# Designing a minibinder against 5-formyltetrahydrofolate cyclo-ligase

A phenylalanine sits on a helix of our target, offering its aromatic ring to a binder amid a mixture of oily, polar and charged neighbours. The target is 5-formyltetrahydrofolate cyclo-ligase from the Bacteroidota/Chlorobiota group, and the binder is a 65-residue miniprotein. Every structure and binding outcome here is a computed prediction, and none comes from an assay.

Target sequence: MTTKEQMRKRMKELRESLSKRDVRERSQRVRENLLSLPEFFRAETVHTYVSSKNNEVDTHDVIRLLLKQKKRVVVPIADTGTKQMRHGEIFSLSELVPGSYGILEPKMYRPVSPRVLEVVVVPALAVDQKGNRLGFGAGFYDRFLRDLGIPSVALAYDFQVVDDVPSEETDVPVSFIVTESSIIKCRN

Starting binder: HRRRRRRSSLTSEEIRELRKIFSKLMSAFFKKIKKKGGGDNNKKAHKIERALYKFFYKILMALSQ

The two are predicted to dock like this:
Amino acid sequence: MTTKEQMRKRMKELRESLSKRDVRERSQRVRENLLSLPEFFRAETVHTYVSSKNNEVDTHDVIRLLLKQKKRVVVPIADTGTKQMRHGEIFSLSELVPGSYGILEPKMYRPVSPRVLEVVVVPALAVDQKGNRLGFGAGFYDRFLRDLGIPSVALAYDFQVVDDVPSEETDVPVSFIVTESSIIKCRN
Amino acid sequence: HRRRRRRSSLTSEEIRELRKIFSKLMSAFFKKIKKKGGGDNNKKAHKIERALYKFFYKILMALSQ
Repeated sequence: MTTKEQMRKRMKELRESLSKRDVRERSQRVRENLLSLPEFFRAETVHTYVSSKNNEVDTHDVIRLLLKQKKRVVVPIADTGTKQMRHGEIFSLSELVPGSYGILEPKMYRPVSPRVLEVVVVPALAVDQKGNRLGFGAGFYDRFLRDLGIPSVALAYDFQVVDDVPSEETDVPVSFIVTESSIIKCRN
Repeated sequence: HRRRRRRSSLTSEEIRELRKIFSKLMSAFFKKIKKKGGGDNNKKAHKIERALYKFFYKILMALSQ
């Protein structure tokens, strides 16, 4: 078993041990820290994952707040055949239905060019202070982030911040990490 | 008699305008502070900057209701 696979297994186990109350309370603190980040605050077009399973940091309230503030919200649509991510705009959480892998996706596809995005909020199983990120292993975000040139923000619980994430040449680090206790500006 | 309005709320354009004005002011102000100060002052400046962004976000939410 590779070091990445061992770390994924450990982080999935720690995350699954959280109660629903833990997820709610920790996600509220992560949300408060995210809202205070200037790079997030000033973005008018925000790309974000839609939290759906594995006790990941909740993004539903973030999405509601962004829409109430009249910002554009763009969500990923994964294409497993090509391993490419499509980007669809939503105007309400009620547009989201279960899609591939049980990941919520928009019922109607409204494509958005990556060129208009101003910040990307990404999921992670583990992160380190250099911005290295361990995802679920499909490489969707590494390919998506590679040439964007805009801030990326990983949302994570405090226990998901590790000393060193194994990294490869094709991995793309994030700009910021936001946890329930901290905002980390990553030097990369 | 016209119906009395209990509160006023900002339009979408007004909210976007205020966000831009605030962000521009904060960027200019804290850029000068961080450039003049050392490492420890930069940590304090970041902490204060984040607190001001959080506070202003709450004001915008209140004014938009």

That phenylalanine is the target's Phe41. Two binder helices meet over it, with Arg19 and Phe22 reaching from helix 1, and Tyr53, Phe56, Tyr57 and Leu60 from helix 2. Each mutant is made from the current lead, the best design so far, and compared with it.

## Mutant 1: Glu49Tyr

Glu49, on binder helix 2, rests against the target's Pro38. Predicted affinity for the Glu49Tyr variant falls steeply, and the starting design stays the lead.

No reliable bound structure emerges. Aromatic rings often sit well on proline, but this one may be too bulky for the space; without a structure, that remains a guess.

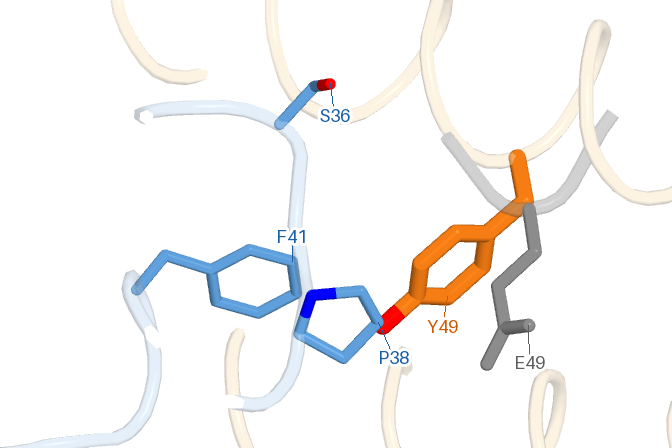
Glu49Tyr near target Ser36, Pro38 and Phe41, with the old side chain gray, the new one orange and target residues blue. In every panel, a dashed line is a polar contact in that particular model; the discussion ignores those that don't recur across predictions.

## Mutant 2: Tyr57Phe

Tyr57, on helix 2, touches the target's Leu35, Phe41 and Gln69. The Tyr57Phe variant is thought to leave the binder better able to bind, and it becomes the current lead.

Phe57 keeps those partners and adds the target's Leu65. Burying a hydroxyl without a hydrogen-bond partner is costly, so a plain ring probably suits this largely hydrophobic patch better.

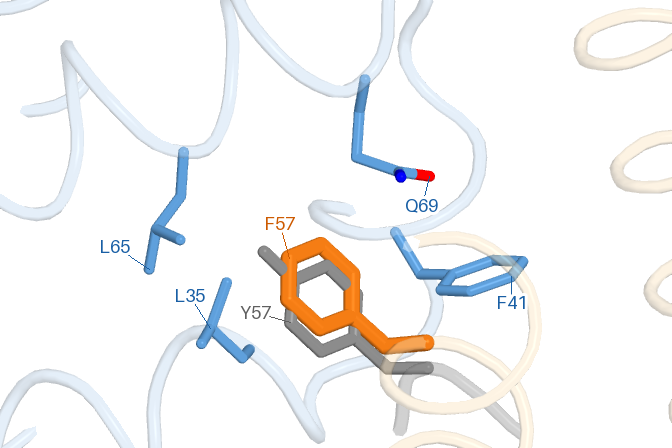
Tyr57Phe with target Leu35, Phe41, Leu65 and Gln69.

## Mutant 3: Met61Leu

Met61, a turn further along helix 2, lies against the target's Leu65, Lys68 and Gln69. Set against the current lead, Met61Leu has superior predicted binding and is carried forward.

Leu61 has the same neighbours, but contacts shift elsewhere. The binder's Phe57 backbone hydrogen-bonds to target Gln69, its Lys58 forms a salt bridge with target Glu32, and its Ser64 hydrogen-bonds to the backbone of target Lys68. Binder Glu49 loses touch with target Pro38. The shorter, less flexible leucine may let the helix settle more snugly.

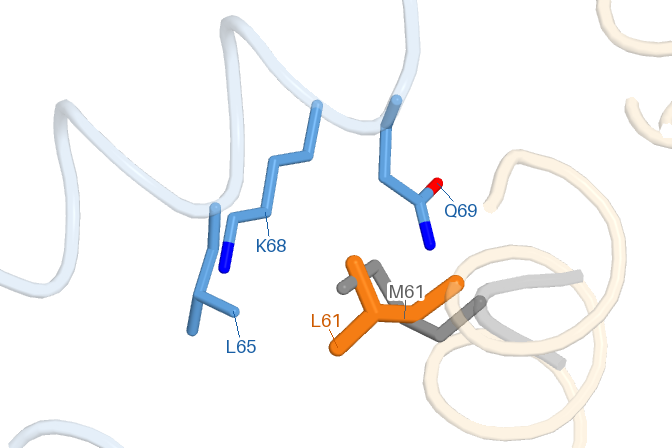
Met61Leu with target Leu65, Lys68 and Gln69.

## Mutant 4: Arg19Glu, Phe22Arg and Leu60Val

All three original residues touch the target's Phe41. Arg19 also forms a salt bridge with target Glu44, hydrogen-bonds to the side chain and backbone of target Gln69, and lies against the like-charged target Lys71. Against the current lead, this mutant likely loses on binding by a wide margin, and it is dropped.

The complex cannot be modelled with confidence. Glu19 would face another acid, Arg22 would bring charge to an aromatic contact, and Val60 would shorten a hydrophobic one. Any of these could be responsible.

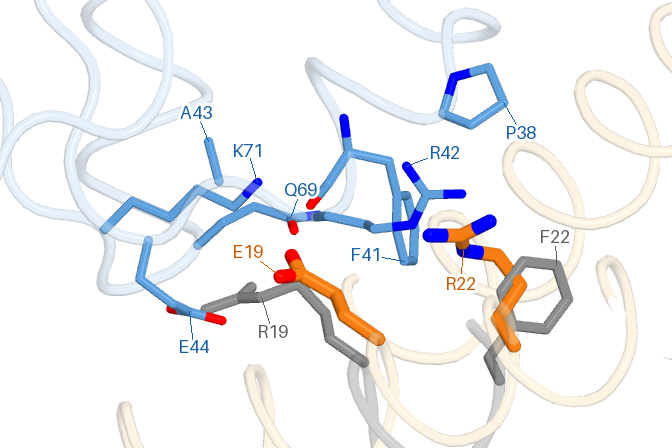
Arg19Glu and Phe22Arg laid onto the earlier design's pose, near target Phe41, Glu44, Gln69 and Lys71.

## Mutant 5: Ser12Ala and Lys58Tyr

Ser12, on helix 1, touches the target's Lys70, while Lys58, on helix 2, pairs with the target's Glu32. Predicted affinity goes up, and both edits enter the lead.

Ala12 still touches Lys70. Tyr58 trades the salt bridge for a hydrogen bond to Glu32 and lies against both that residue and target Leu35. Tyrosine can serve a polar and an oily neighbour at once, while alanine favors helix formation. Either edit, or both, could account for the gain.

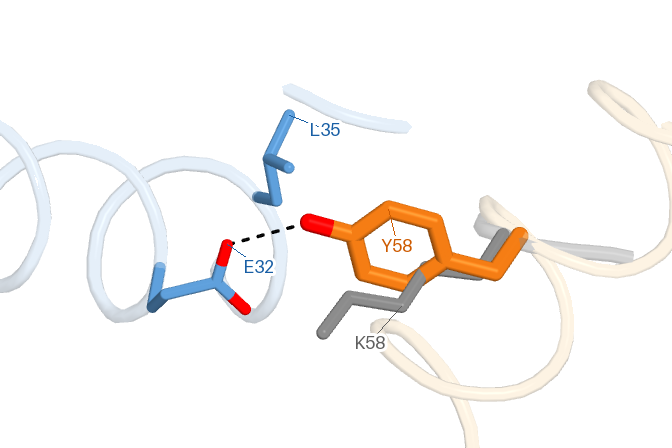
Lys58Tyr with target Glu32 and Leu35.

## Mutant 6: Ser27Gln

Ser27, on helix 1, only grazes the target's Arg42. Ser27Gln is thought to leave the binder about as able to bind as before, so the lead is unchanged.

The longer Gln27 rests against Arg42, and the binder's Ser23 now does too. Contact with a flexible surface side chain may be worth little in itself.

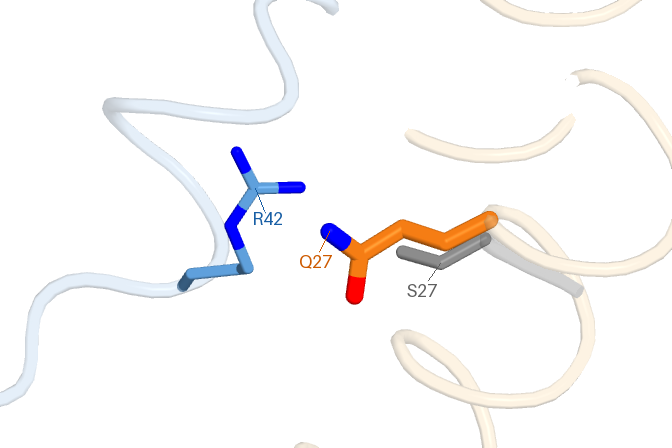
Ser27Gln with target Arg42.

## Mutant 7: Arg19Tyr

Binder Arg19 links the target's Glu44 and Gln69 while lying against its Phe41 and Lys71. Set against the current lead, Arg19Tyr has far inferior predicted binding and is discarded.

No trustworthy placement is found. Because this edit stands alone, it points directly to position 19. Tyrosine cannot form the salt bridge or match arginine's spread of hydrogen-bond donors, which apparently matter more than relief from the positive charge of Lys71.

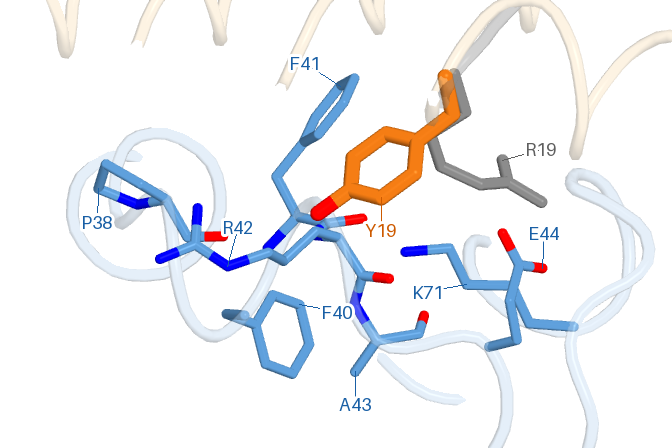
Arg19Tyr laid onto the earlier design's pose, near target Phe41, Glu44 and Lys71.

## Mutant 8: Arg19Leu and Tyr53Lys

Arg19 makes its polar links to the target's Glu44 and Gln69, and Tyr53, on helix 2, covers the target's Ser36, Pro38 and Phe41. Against the current lead, the pair likely loses heavily on binding, and neither edit is kept.

The binder has no dependable modelled position. Leucine offers none of arginine's polar bonds, and lysine replaces a broad ring with a thin, charged chain. Losing Arg19 may be enough, so we learn little about position 53 alone.

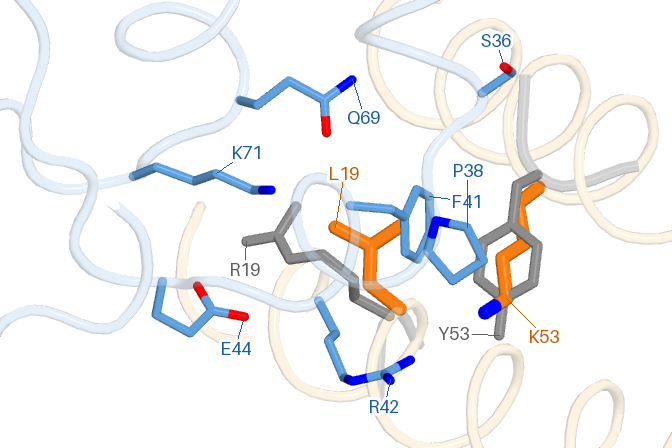
Arg19Leu and Tyr53Lys laid onto the earlier design's pose, near target Pro38, Phe41, Glu44 and Gln69.

## Mutant 9: Lys54Arg

Lys54, on helix 2, touches the target's Glu32 and Ser36 and forms a salt bridge with the former. Predicted affinity for the Lys54Arg variant stays about the same, and the lead keeps its lysine.

Arg54 extends its contact to target Leu35 but lacks the salt bridge. The gain and loss may roughly cancel.

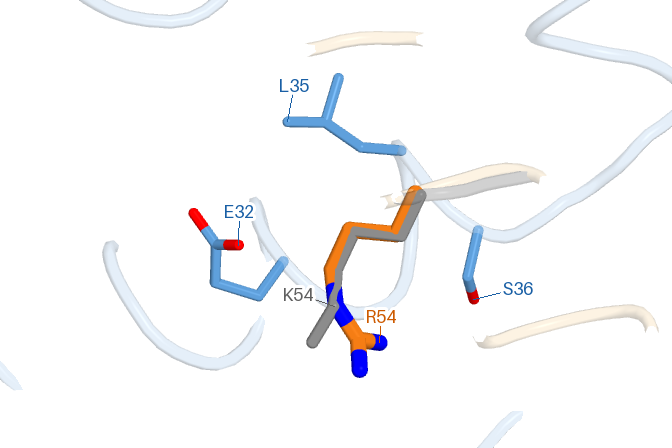
Lys54Arg with target Glu32, Leu35 and Ser36.

## Mutant 10: Arg16Thr, Arg19Asn and Leu61Ala

Arg16, on helix 1, leans on the target's Glu44, the salt-bridge partner of binder Arg19. Leu61 meets the target's Leu65, Lys68 and Gln69. These edits are thought to leave the binder much less able to bind, and the lead stands.

The modelled binder adopts a different pose. Thr16 hydrogen-bonds to the backbone of target Glu32, Asn19 bonds to target Gln69 and the Leu35 backbone, and Ala61 lands on target Phe41 and Arg42. Shortening these side chains probably removes what held the original arrangement, and the new hydrogen bonds do not appear to compensate.

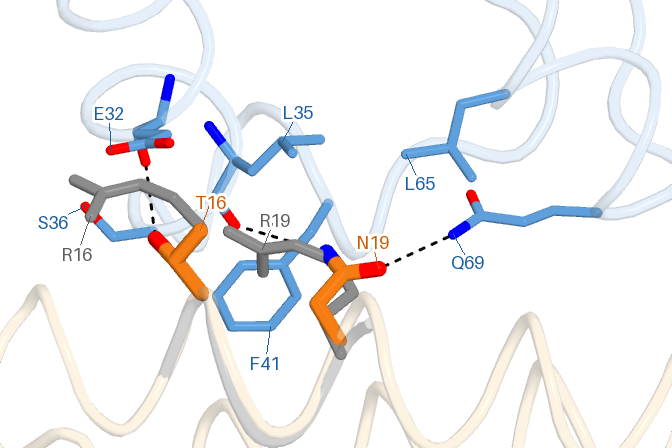
Arg19Asn and Arg16Thr, with the old binder laid onto the new pose, near target Glu32, Leu35 and Gln69.

## Mutant 11: Arg50Phe

Arg50, on helix 2, touches the target's Ser36 and the strand residue Ile183. Set against the current lead, Arg50Phe is practically indistinguishable in predicted binding and is not adopted.

Phe50 keeps both contacts and adds target Pro38. Arginine's long stem may already supply much of the nonpolar contact that a ring offers here.

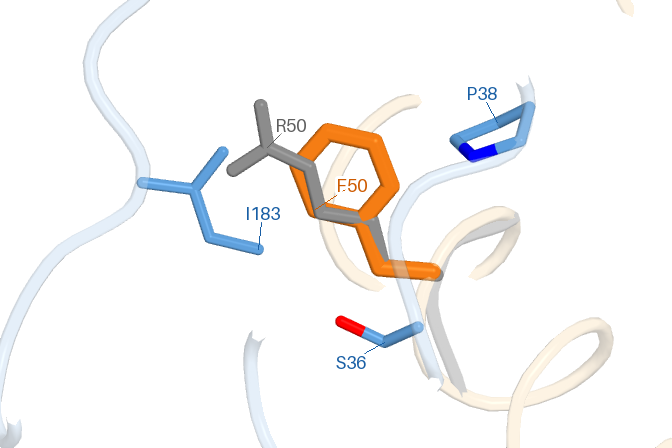
Arg50Phe with target Ser36, Pro38 and Ile183.

## Mutant 12: Phe22Asn and Phe57Tyr

Phe22 and Phe57 meet the target's Phe41 from different helices, and Phe57 also touches target Leu35, Leu65 and Gln69. Against the current lead, this mutant likely loses badly on binding and is set aside.

No convincing complex results. Tyr57 restores the hydroxyl that mutant 2 disfavored, but the starting design had a bound pose with it. That casts suspicion on the small, polar Asn22, although its effect is not isolated.

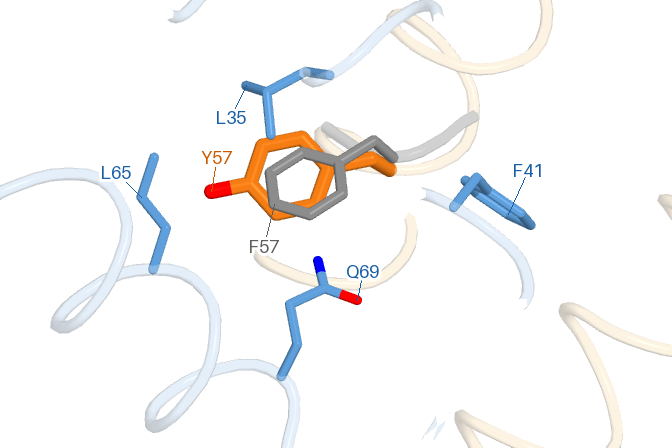
Phe57Tyr laid onto the earlier design's pose, near target Leu35, Phe41, Leu65 and Gln69.

## Mutant 13: Met26Ala

Met26, on helix 1, makes no persistent contact with the target. Predicted affinity for the Met26Ala variant is essentially unchanged, and the lead keeps its methionine.

Ala26 makes no lasting contact either, so this side chain seems to contribute little to binding.

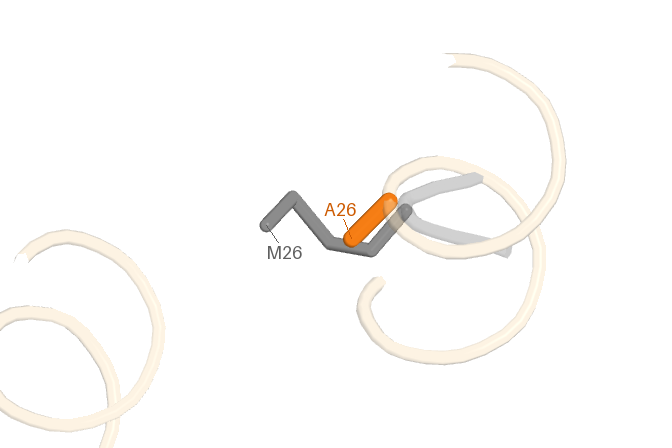
Met26Ala, with no target residue close enough to be drawn.

## Mutant 14: Tyr53Phe, Phe56Glu and Phe57Tyr

These three rings on helix 2 all touch the target's Phe41, with Tyr53 also reaching target Ser36 and Pro38, and Phe57 reaching target Leu35, Leu65 and Gln69. The edits are thought to leave the binder far less able to bind, and none is retained.

The bound structure is too uncertain to interpret. An acid at position 56, against a hydrophobic ring, is a plausible cause, but removing one hydroxyl and adding another may also contribute.

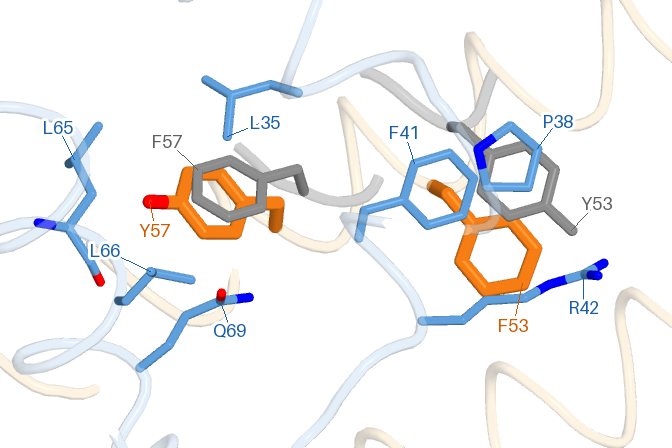
Phe57Tyr and Tyr53Phe near target Leu35, Pro38, Phe41, Leu65 and Gln69.

## Mutant 15: Tyr53Phe and Leu60Tyr

Tyr53 spans the target's Ser36, Pro38 and Phe41, while Leu60 touches Phe41 from two turns along helix 2. Set against the current lead, the pair has far inferior predicted binding and is dropped.

No reliable pose is obtained. Tyr60 may crowd a space that fits leucine. However, Tyr53Phe also appears in mutant 14, so we cannot assume that this small edit is harmless.

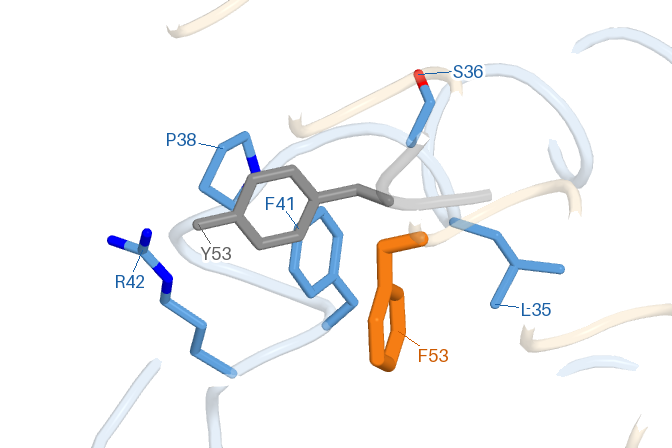
Tyr53Phe near target Ser36, Pro38 and Phe41.

## Mutant 16: Ser23Asp, Arg50Phe and Lys54Arg

Ser23, on helix 1, just brushes the target's Phe41 and Arg42. Arg50 touches target Ser36 and Ile183, and Lys54 touches target Ser36 and pairs with target Glu32. Against the current lead, this mutant likely wins on binding, and all three edits are carried forward.

Asp23 lies against Phe41 and Arg42 and forms a salt bridge with the latter. Phe50 adds target Pro38, while Arg54 gives up the salt bridge but reaches target Leu35 and hydrogen-bonds to Ser36. Elsewhere, binder Ser27 hydrogen-bonds to Arg42, and binder Arg19 lies more closely against target Glu44.

Arg50Phe and Lys54Arg each tied when tried alone, which suggests that the new charge pair matters. Ser23Asp is never tried by itself, however, and the edits may work together.

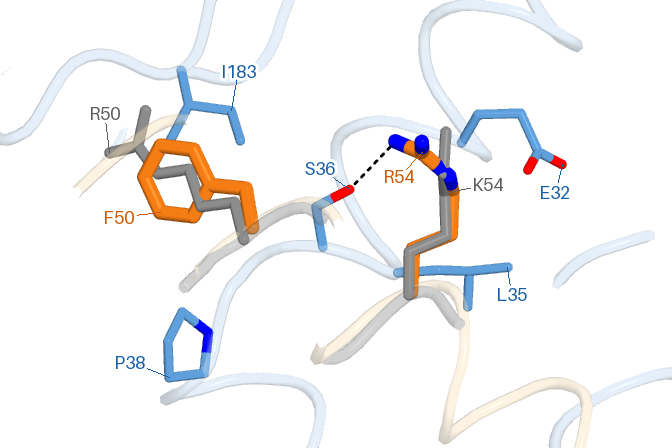
Lys54Arg and Arg50Phe with target Glu32, Leu35, Ser36, Pro38 and Ile183.

## Mutant 17: Ser27Gln and Asp40Lys

Ser27 now hydrogen-bonds to the target's Arg42, while the binder's Asp40, on helix 2, has no lasting target contact. Predicted affinity stays about the same, so the lead is retained.

Gln27 only skims Arg42, binder Asp23 loses contact with target Phe41, and Lys40 finds no steady target partner. As in mutant 6, position 27 seems to have little influence.

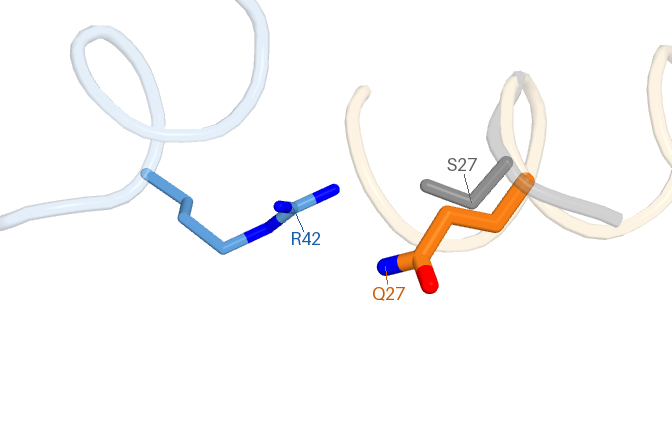
Ser27Gln with target Arg42.

## What this target wants from a binder

The best design overall is mutant 16, which carries Ser12Ala, Ser23Asp, Arg50Phe, Lys54Arg, Tyr57Phe, Lys58Tyr and Met61Leu. Its predicted binding is far better than that of the start, and its interface is modelled with confidence.

Final binder: HRRRRRRSSLTAEEIRELRKIFDKLMSAFFKKIKKKGGGDNNKKAHKIEFALYRFFFYILLALSQ

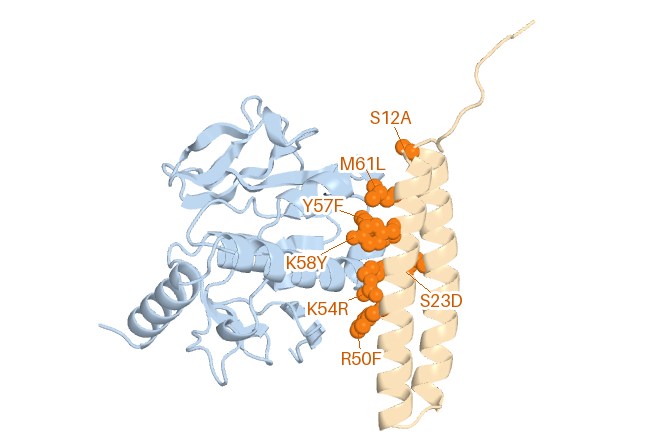
The final complex, with the target pale blue, the binder pale orange and side chains that differ from the start as orange spheres.

The predictions favor a hydrophobic enclosure around the target's Phe41, built from binder Phe22, Tyr53, Phe56, Phe57 and Leu60. Single edits support phenylalanine over tyrosine at position 57 and leucine over methionine at 61. The evidence for the other enclosing residues comes only from combined edits.

Around this core, they favor polar groups matched to particular partners. Binder Arg19 ties together the target's Glu44 and Gln69, and every mutant that replaces it is predicted to bind far worse. Binder Asp23 pairs with target Arg42, and binder Tyr58 serves target Glu32 and Leu35, though each arrives alongside other edits. Binder positions 50 and 54 accept either of the residues tried, and 26, 27 and 40 appear forgiving.

The predictions argue against replacing the binder's Arg19, putting tyrosine at its position 49, or bringing polar or charged side chains into the hydrophobic cluster that surrounds the target's Phe41.